Biochemist: The target is the chemoreceptor glutamine deamidase CheD from an unclassified Rheinheimera: MMSSAPSDRDFANTAWSRPGKLYLQPGELYVGAGYPLIQTLLGSCVAVCASHSVSGHLAICHLVLPGGQGKVAADYRFANHSLPVLYRAVTQLAPAQHWQWRLFGGASISGERDYFAVGQQNLAAVAAFASKHQIRFCHSDTGGQQGRIIQLRQDGSFSLQYCGPSI

The starting nanobody, numbered sequentially, is: QVQLQESGGGLVQPGGSLRLSCAASGSITDVLQYGWYRQAPGKQREQVATIFLNGRTVYADSVKGRFTISRDNAKNTVYLQMNSLKPEDTAVYYCNALVEGEDDTIDFSWGQGTQVTVSS

Structural biologist: Every structure and every effect on binding discussed here comes from computation rather than measurement.

Biochemist: The first round is I106Y/F108L, in the nanobody's CDR3. What happens?

Structural biologist: I106 rests against the target's helical V85, R88 and A89, and F108 against its V31, H57 and L93. The pair underperforms in silico, with no reliable pose. Tyrosine may crowd the helix, but either substitution could be responsible.

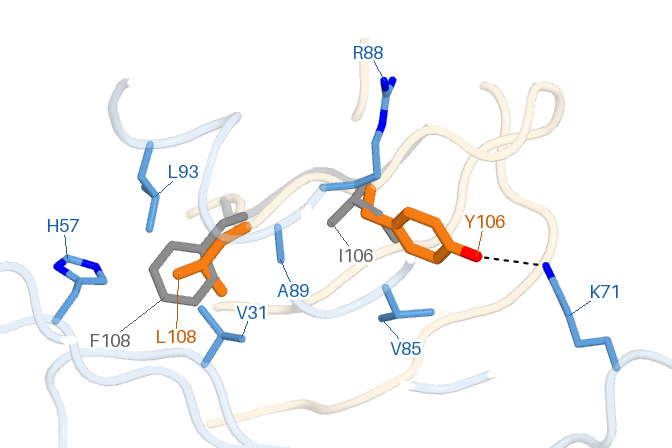
I106Y/F108L near target V31, H57, V85, R88, A89 and L93, with old side chains gray, new ones orange and target residues blue. Throughout, dashed lines are the polar contacts of just the one model drawn; the text follows the consensus of the predictions, so the two can differ.

Biochemist: And I106H alone?

Structural biologist: It replaces that same helix-facing isoleucine, and predicted binding is sharply reduced. No dependable pose emerges. A polar ring probably suits the surface around target V85 and A89 poorly.

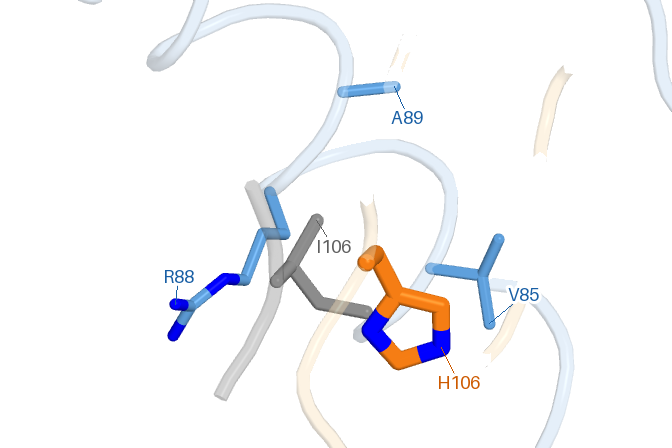
I106H beside target V85, R88 and A89.

Biochemist: What about Q33M/I106Y?

Structural biologist: Besides I106's helix contact, this alters CDR1's Q33, which lies on target Y30 and hydrogen-bonds to the backbone of V31. The variant is predicted to bind far more weakly, and its placement is uncertain. Methionine cannot reproduce that bond, though the tyrosine is also suspect.

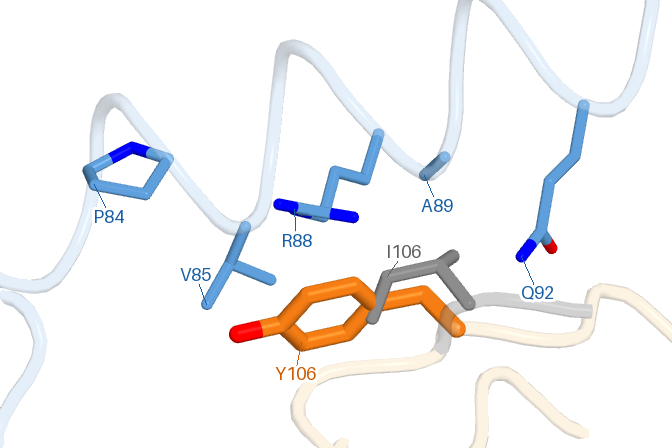
I106Y with target V85, R88, A89 and Q92.

Biochemist: Next is N54S/V58D, in CDR2.

Structural biologist: N54 only grazes target E28, while V58 sits against L22 and Y35. This variant strongly outperforms in silico and becomes the parent. S54 remains peripheral, and D58 keeps the packing while adding a hydrogen bond to Y35. That bond plausibly helps, although the substitutions are not separated and the nanobody's Q47 loses its bond to target Y30.

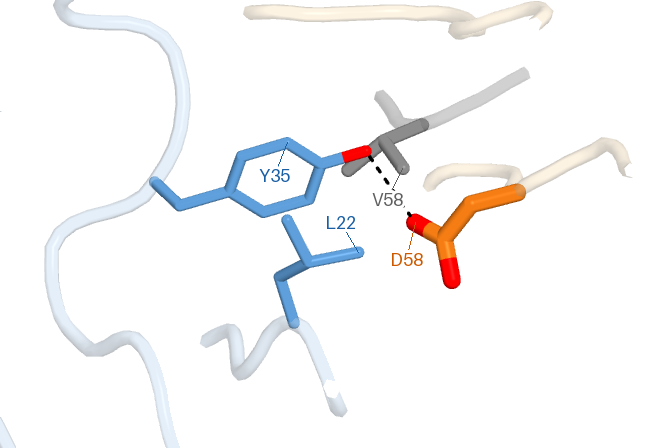
V58D against target L22 and Y35.

Biochemist: How does I106V/D107Q fare on that parent?

Structural biologist: I106 still meets the target helix, and D107 just brushes its Q92. Predicted binding is improved, so both are carried forward. V106 keeps the V85, R88 and A89 contacts, and Q107 remains marginal. The contacts don't explain the gain.

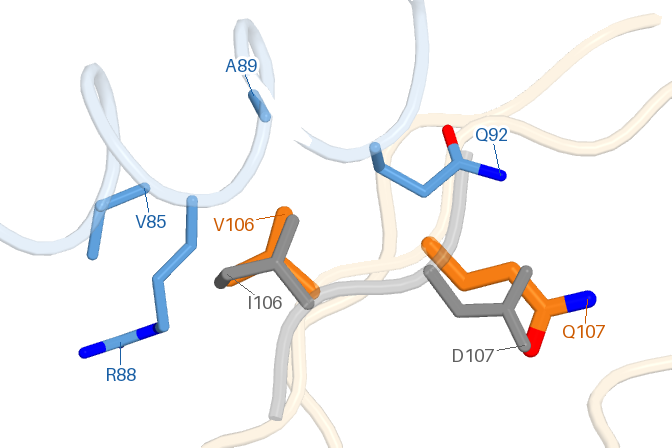
I106V/D107Q alongside target V85, R88, A89 and Q92.

Biochemist: What of L98I/D104E, also in CDR3?

Structural biologist: L98 touches target V31 and A89, and D104's backbone hydrogen-bonds to R88. The pair is predicted to be strongly deleterious. E104 preserves the bond, but I98 no longer reaches A89, and the nanobody's F52 comes off target Y30. Isoleucine's different branching may disturb the fit, though E104 could contribute.

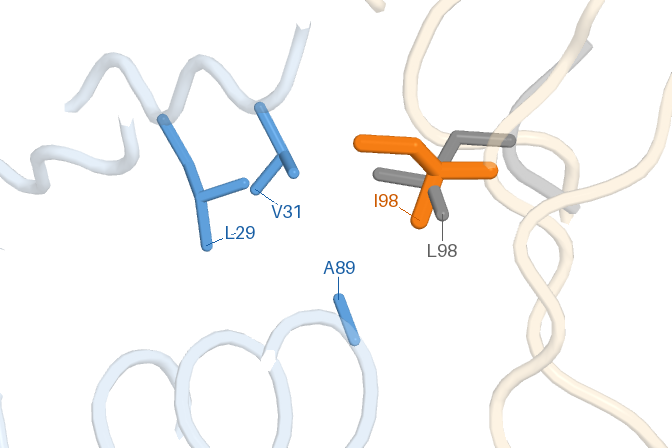
L98I near target L29, V31 and A89.

Biochemist: And F52R/R56Y, back in CDR2?

Structural biologist: F52 covers target L22, E28 and Y30. R56 lies along Q25 and E28, forms a salt bridge with E28 and hydrogen-bonds to Y23's backbone. Predicted binding is greatly reduced, with no trustworthy pose. Presumably it hurts to put a charge on a largely nonpolar patch while removing the one facing E28.

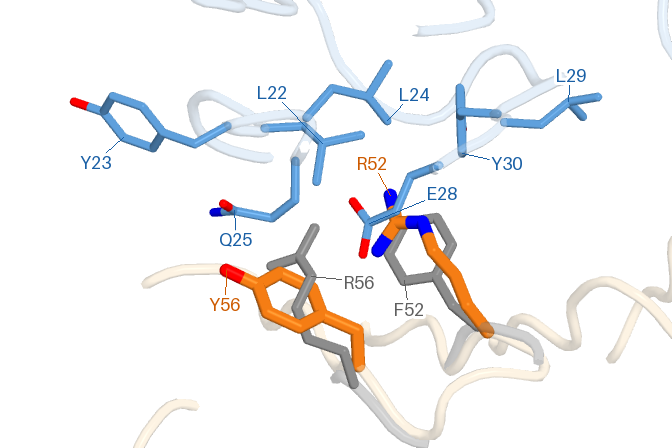
F52R/R56Y laid onto the earlier design's pose, near target L22, Y23, Q25, E28 and Y30.

Biochemist: What does R56P/D104H do?

Structural biologist: It changes the partners of target E28 and Y23 in CDR2, and of R88 in CDR3. It underperforms badly in silico and finds no convincing placement. Proline has neither arginine's reach nor its charge, but histidine's share is unknown.

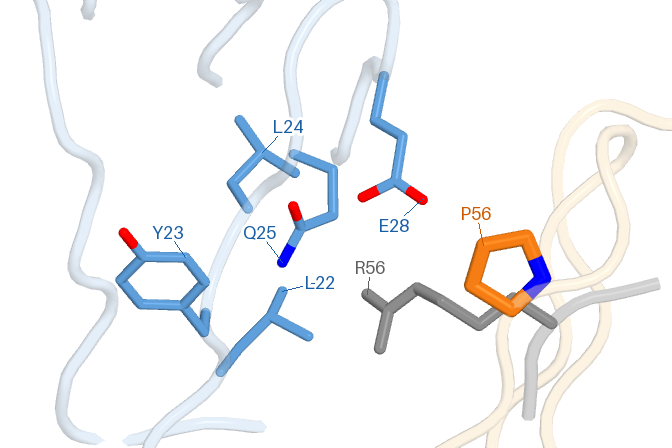
R56P with target Y23, Q25 and E28.

Biochemist: And R56Q by itself?

Structural biologist: Only the arginine contacting target Y23, Q25 and E28 changes. The variant is predicted to bind much more weakly, again without a reliable pose. Glutamine can donate hydrogen bonds, so arginine's charge or length probably matters.

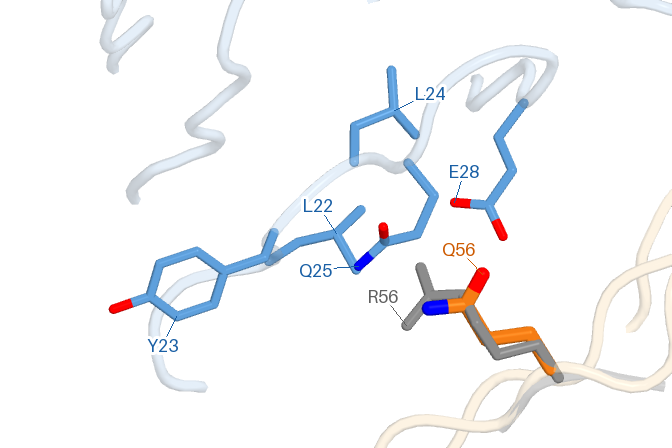
R56Q laid onto the earlier design's pose, beside target Y23, Q25 and E28.

Biochemist: Then R56P/V106F?

Structural biologist: R56 holds target E28, and V106 nestles against V85, R88 and A89. Replacing both is predicted to be highly deleterious, leaving the pose unresolved. Losing arginine could suffice, although every variant with a ring at 106 has also underperformed.

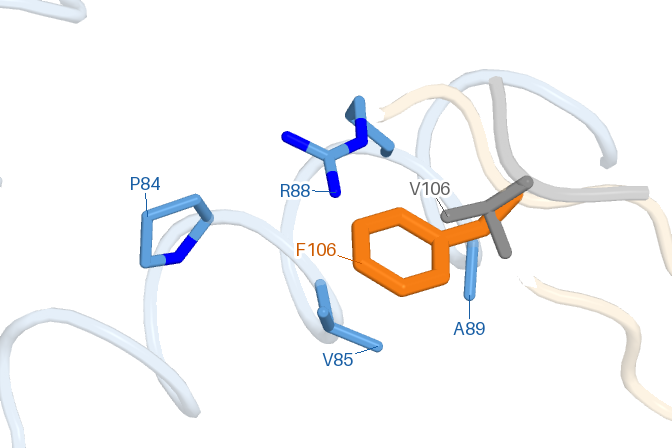
V106F laid onto the earlier design's pose, near target V85, R88 and A89.

Biochemist: What happens with F108E?

Structural biologist: In this parent, F108 contacts target G32 and L93, and its backbone hydrogen-bonds to Q92. The variant is predicted to bind more tightly and becomes the parent. The pose shifts, and E108 lies against target H57 and hydrogen-bonds to it. That polar pairing seems to outweigh the lost aromatic packing, though the shift may contribute.

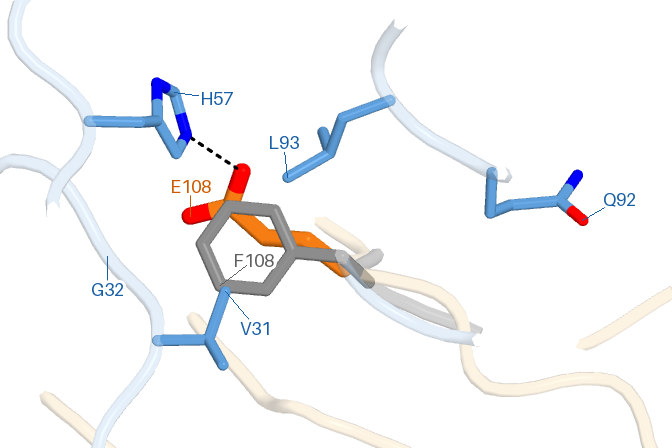
F108E among target G32, H57, Q92 and L93.

Biochemist: How about R56K/Y59F?

Structural biologist: R56 retains its contacts with target Y23, Q25 and E28, and neighboring Y59 makes a backbone hydrogen bond to target R18. Predicted binding is reduced. In a shifted pose, K56 keeps the salt bridge and Y23 bond but loses Q25, while F59 has no steady contact. Positive charge apparently preserves docking, and either lost contact could explain the drop.

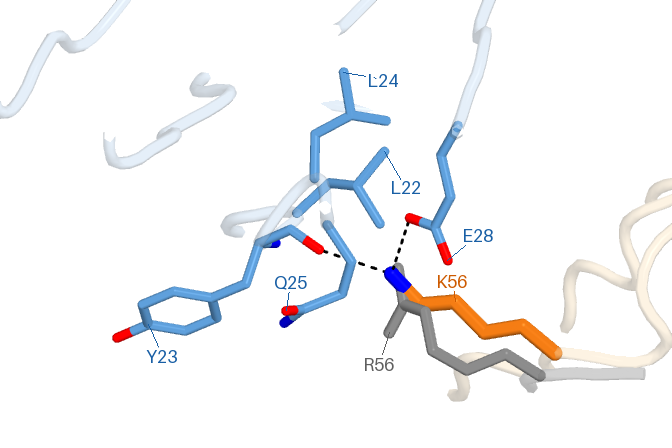
R56K near target Y23, Q25 and E28.

Biochemist: And F52L/D58L?

Structural biologist: F52 lies on target L22 and Y30. D58 touches L22, hydrogen-bonds to Y35 and by now has a salt bridge with R18. The pair substantially underperforms in silico. The pose moves, L52 only skims the target, and L58 keeps just the packing. The nanobody's S54 gains a bond to target E28, but that likely cannot offset losing both the ring and the polar contacts.

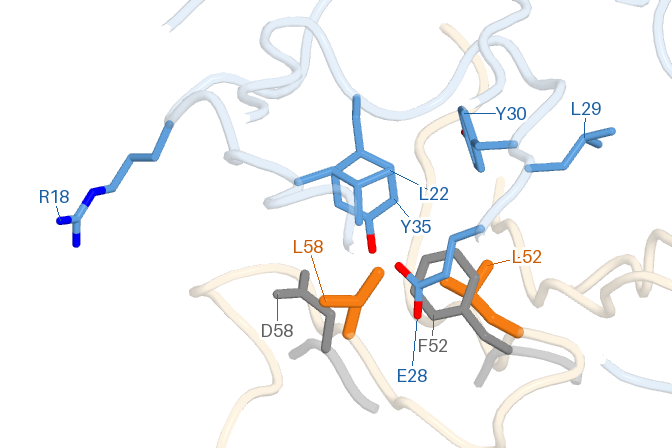
F52L/D58L with target R18, L22, Y30 and Y35.

Biochemist: What about D58N/E108R?

Structural biologist: D58 pairs with target R18 and Y35, and E108 with H57. Predicted binding is markedly reduced. N58 keeps the Y35 bond without the salt bridge, while R108 leaves H57 for target D8 and the backbone of V31. New contacts appear elsewhere, but the framework's Y37 and Q47 lose theirs with target G34 and Y35. The rearranged interface apparently fits less well.

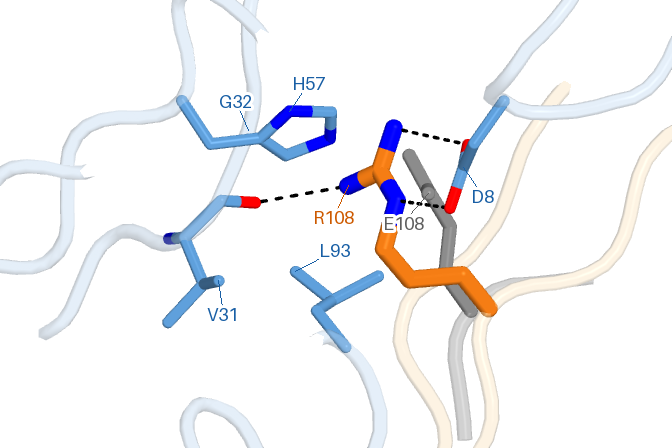
E108R near target D8, V31 and H57.

Biochemist: And L98Y?

Structural biologist: L98 now touches just target V31. The substitution is predicted to be very deleterious. Y98 adds contact with target G32 and a hydrogen bond to H57, but the pose shifts. The ring may be too bulky to fit without displacing the nanobody.

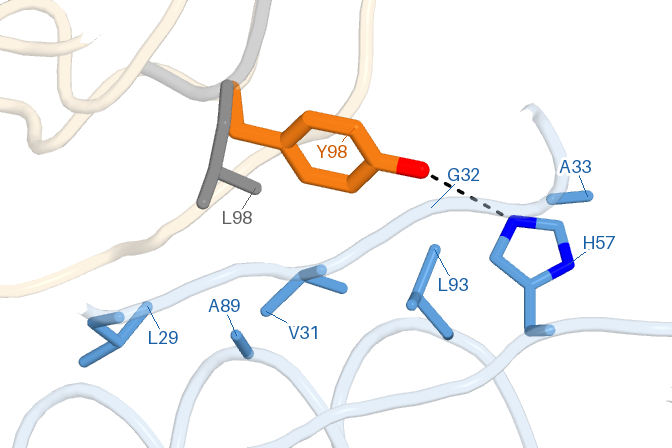
L98Y beside target V31, G32 and H57.

Biochemist: What does D30S do in CDR1?

Structural biologist: D30 has no consistent contact with the target. Predicted binding is essentially unchanged, so the parent stays. Serine makes no steady contact either, which probably explains the indifference.

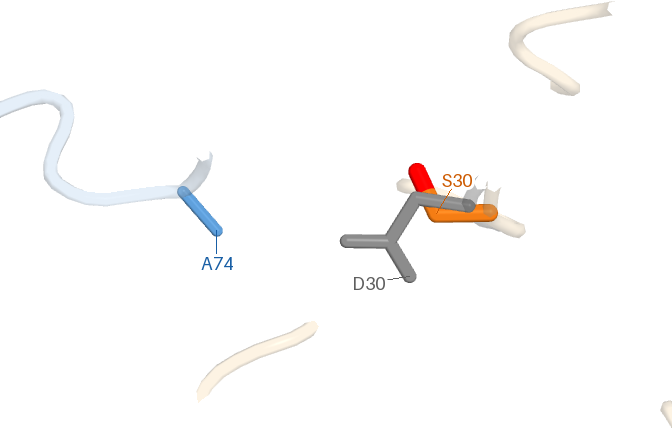
D30S with target A74.

Biochemist: And D58N/Q107S?

Structural biologist: D58 engages target R18, L22 and Y35, and Q107 now leans on Q92. The pair is predicted to be about neutral and is not kept. N58 loses the salt bridge, retains the Y35 bond and gains one to target K21's backbone, while S107 grazes L93. The charge at 58 thus looks dispensable, pointing to E108R as the likelier problem in D58N/E108R.

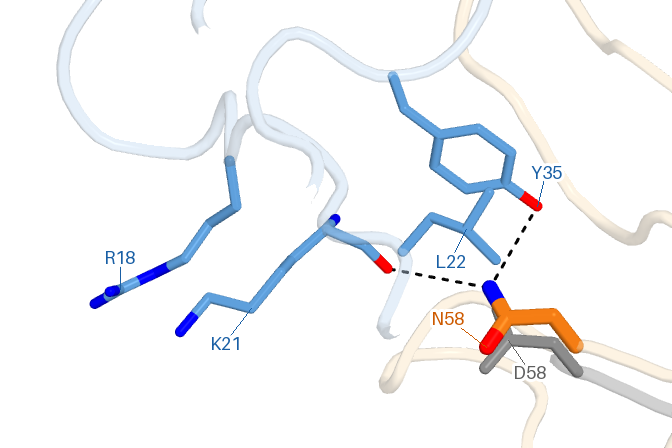
D58N among target R18, K21, L22 and Y35.

Biochemist: Which design comes out best overall?

Structural biologist: The one carrying N54S/V58D/I106V/D107Q/F108E, which far outperforms the start in silico and has a confidently predicted interface: QVQLQESGGGLVQPGGSLRLSCAASGSITDVLQYGWYRQAPGKQREQVATIFLSGRTDYADSVKGRFTISRDNAKNTVYLQMNSLKPEDTAVYYCNALVEGEDDTVQESWGQGTQVTVSS

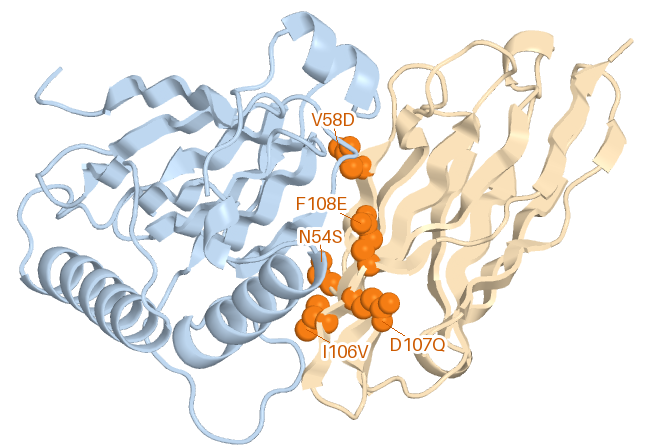
The final complex, with the target pale blue, the nanobody pale orange and side chains that differ from the start as orange spheres.

Biochemist: So what does this target want from a binder?

Structural biologist: In CDR2, the predictions favor arginine at 56 facing target E28 and Y23, and a hydrogen-bonding aspartate or asparagine at 58 beside Y35. Phenylalanine at 52 over L22 and Y30 also looks preferred, though it never changes alone. In CDR3, they favor leucine at 98 against target V31, a compact aliphatic residue at 106 against the helix, and glutamate at 108 facing H57.

They disfavor losing the positive charge at 56, rings at 98 or 106, and probably arginine at 108. Position 30 tolerates serine. Extra contacts are not enough in themselves, since several variants gain them while predicted binding falls.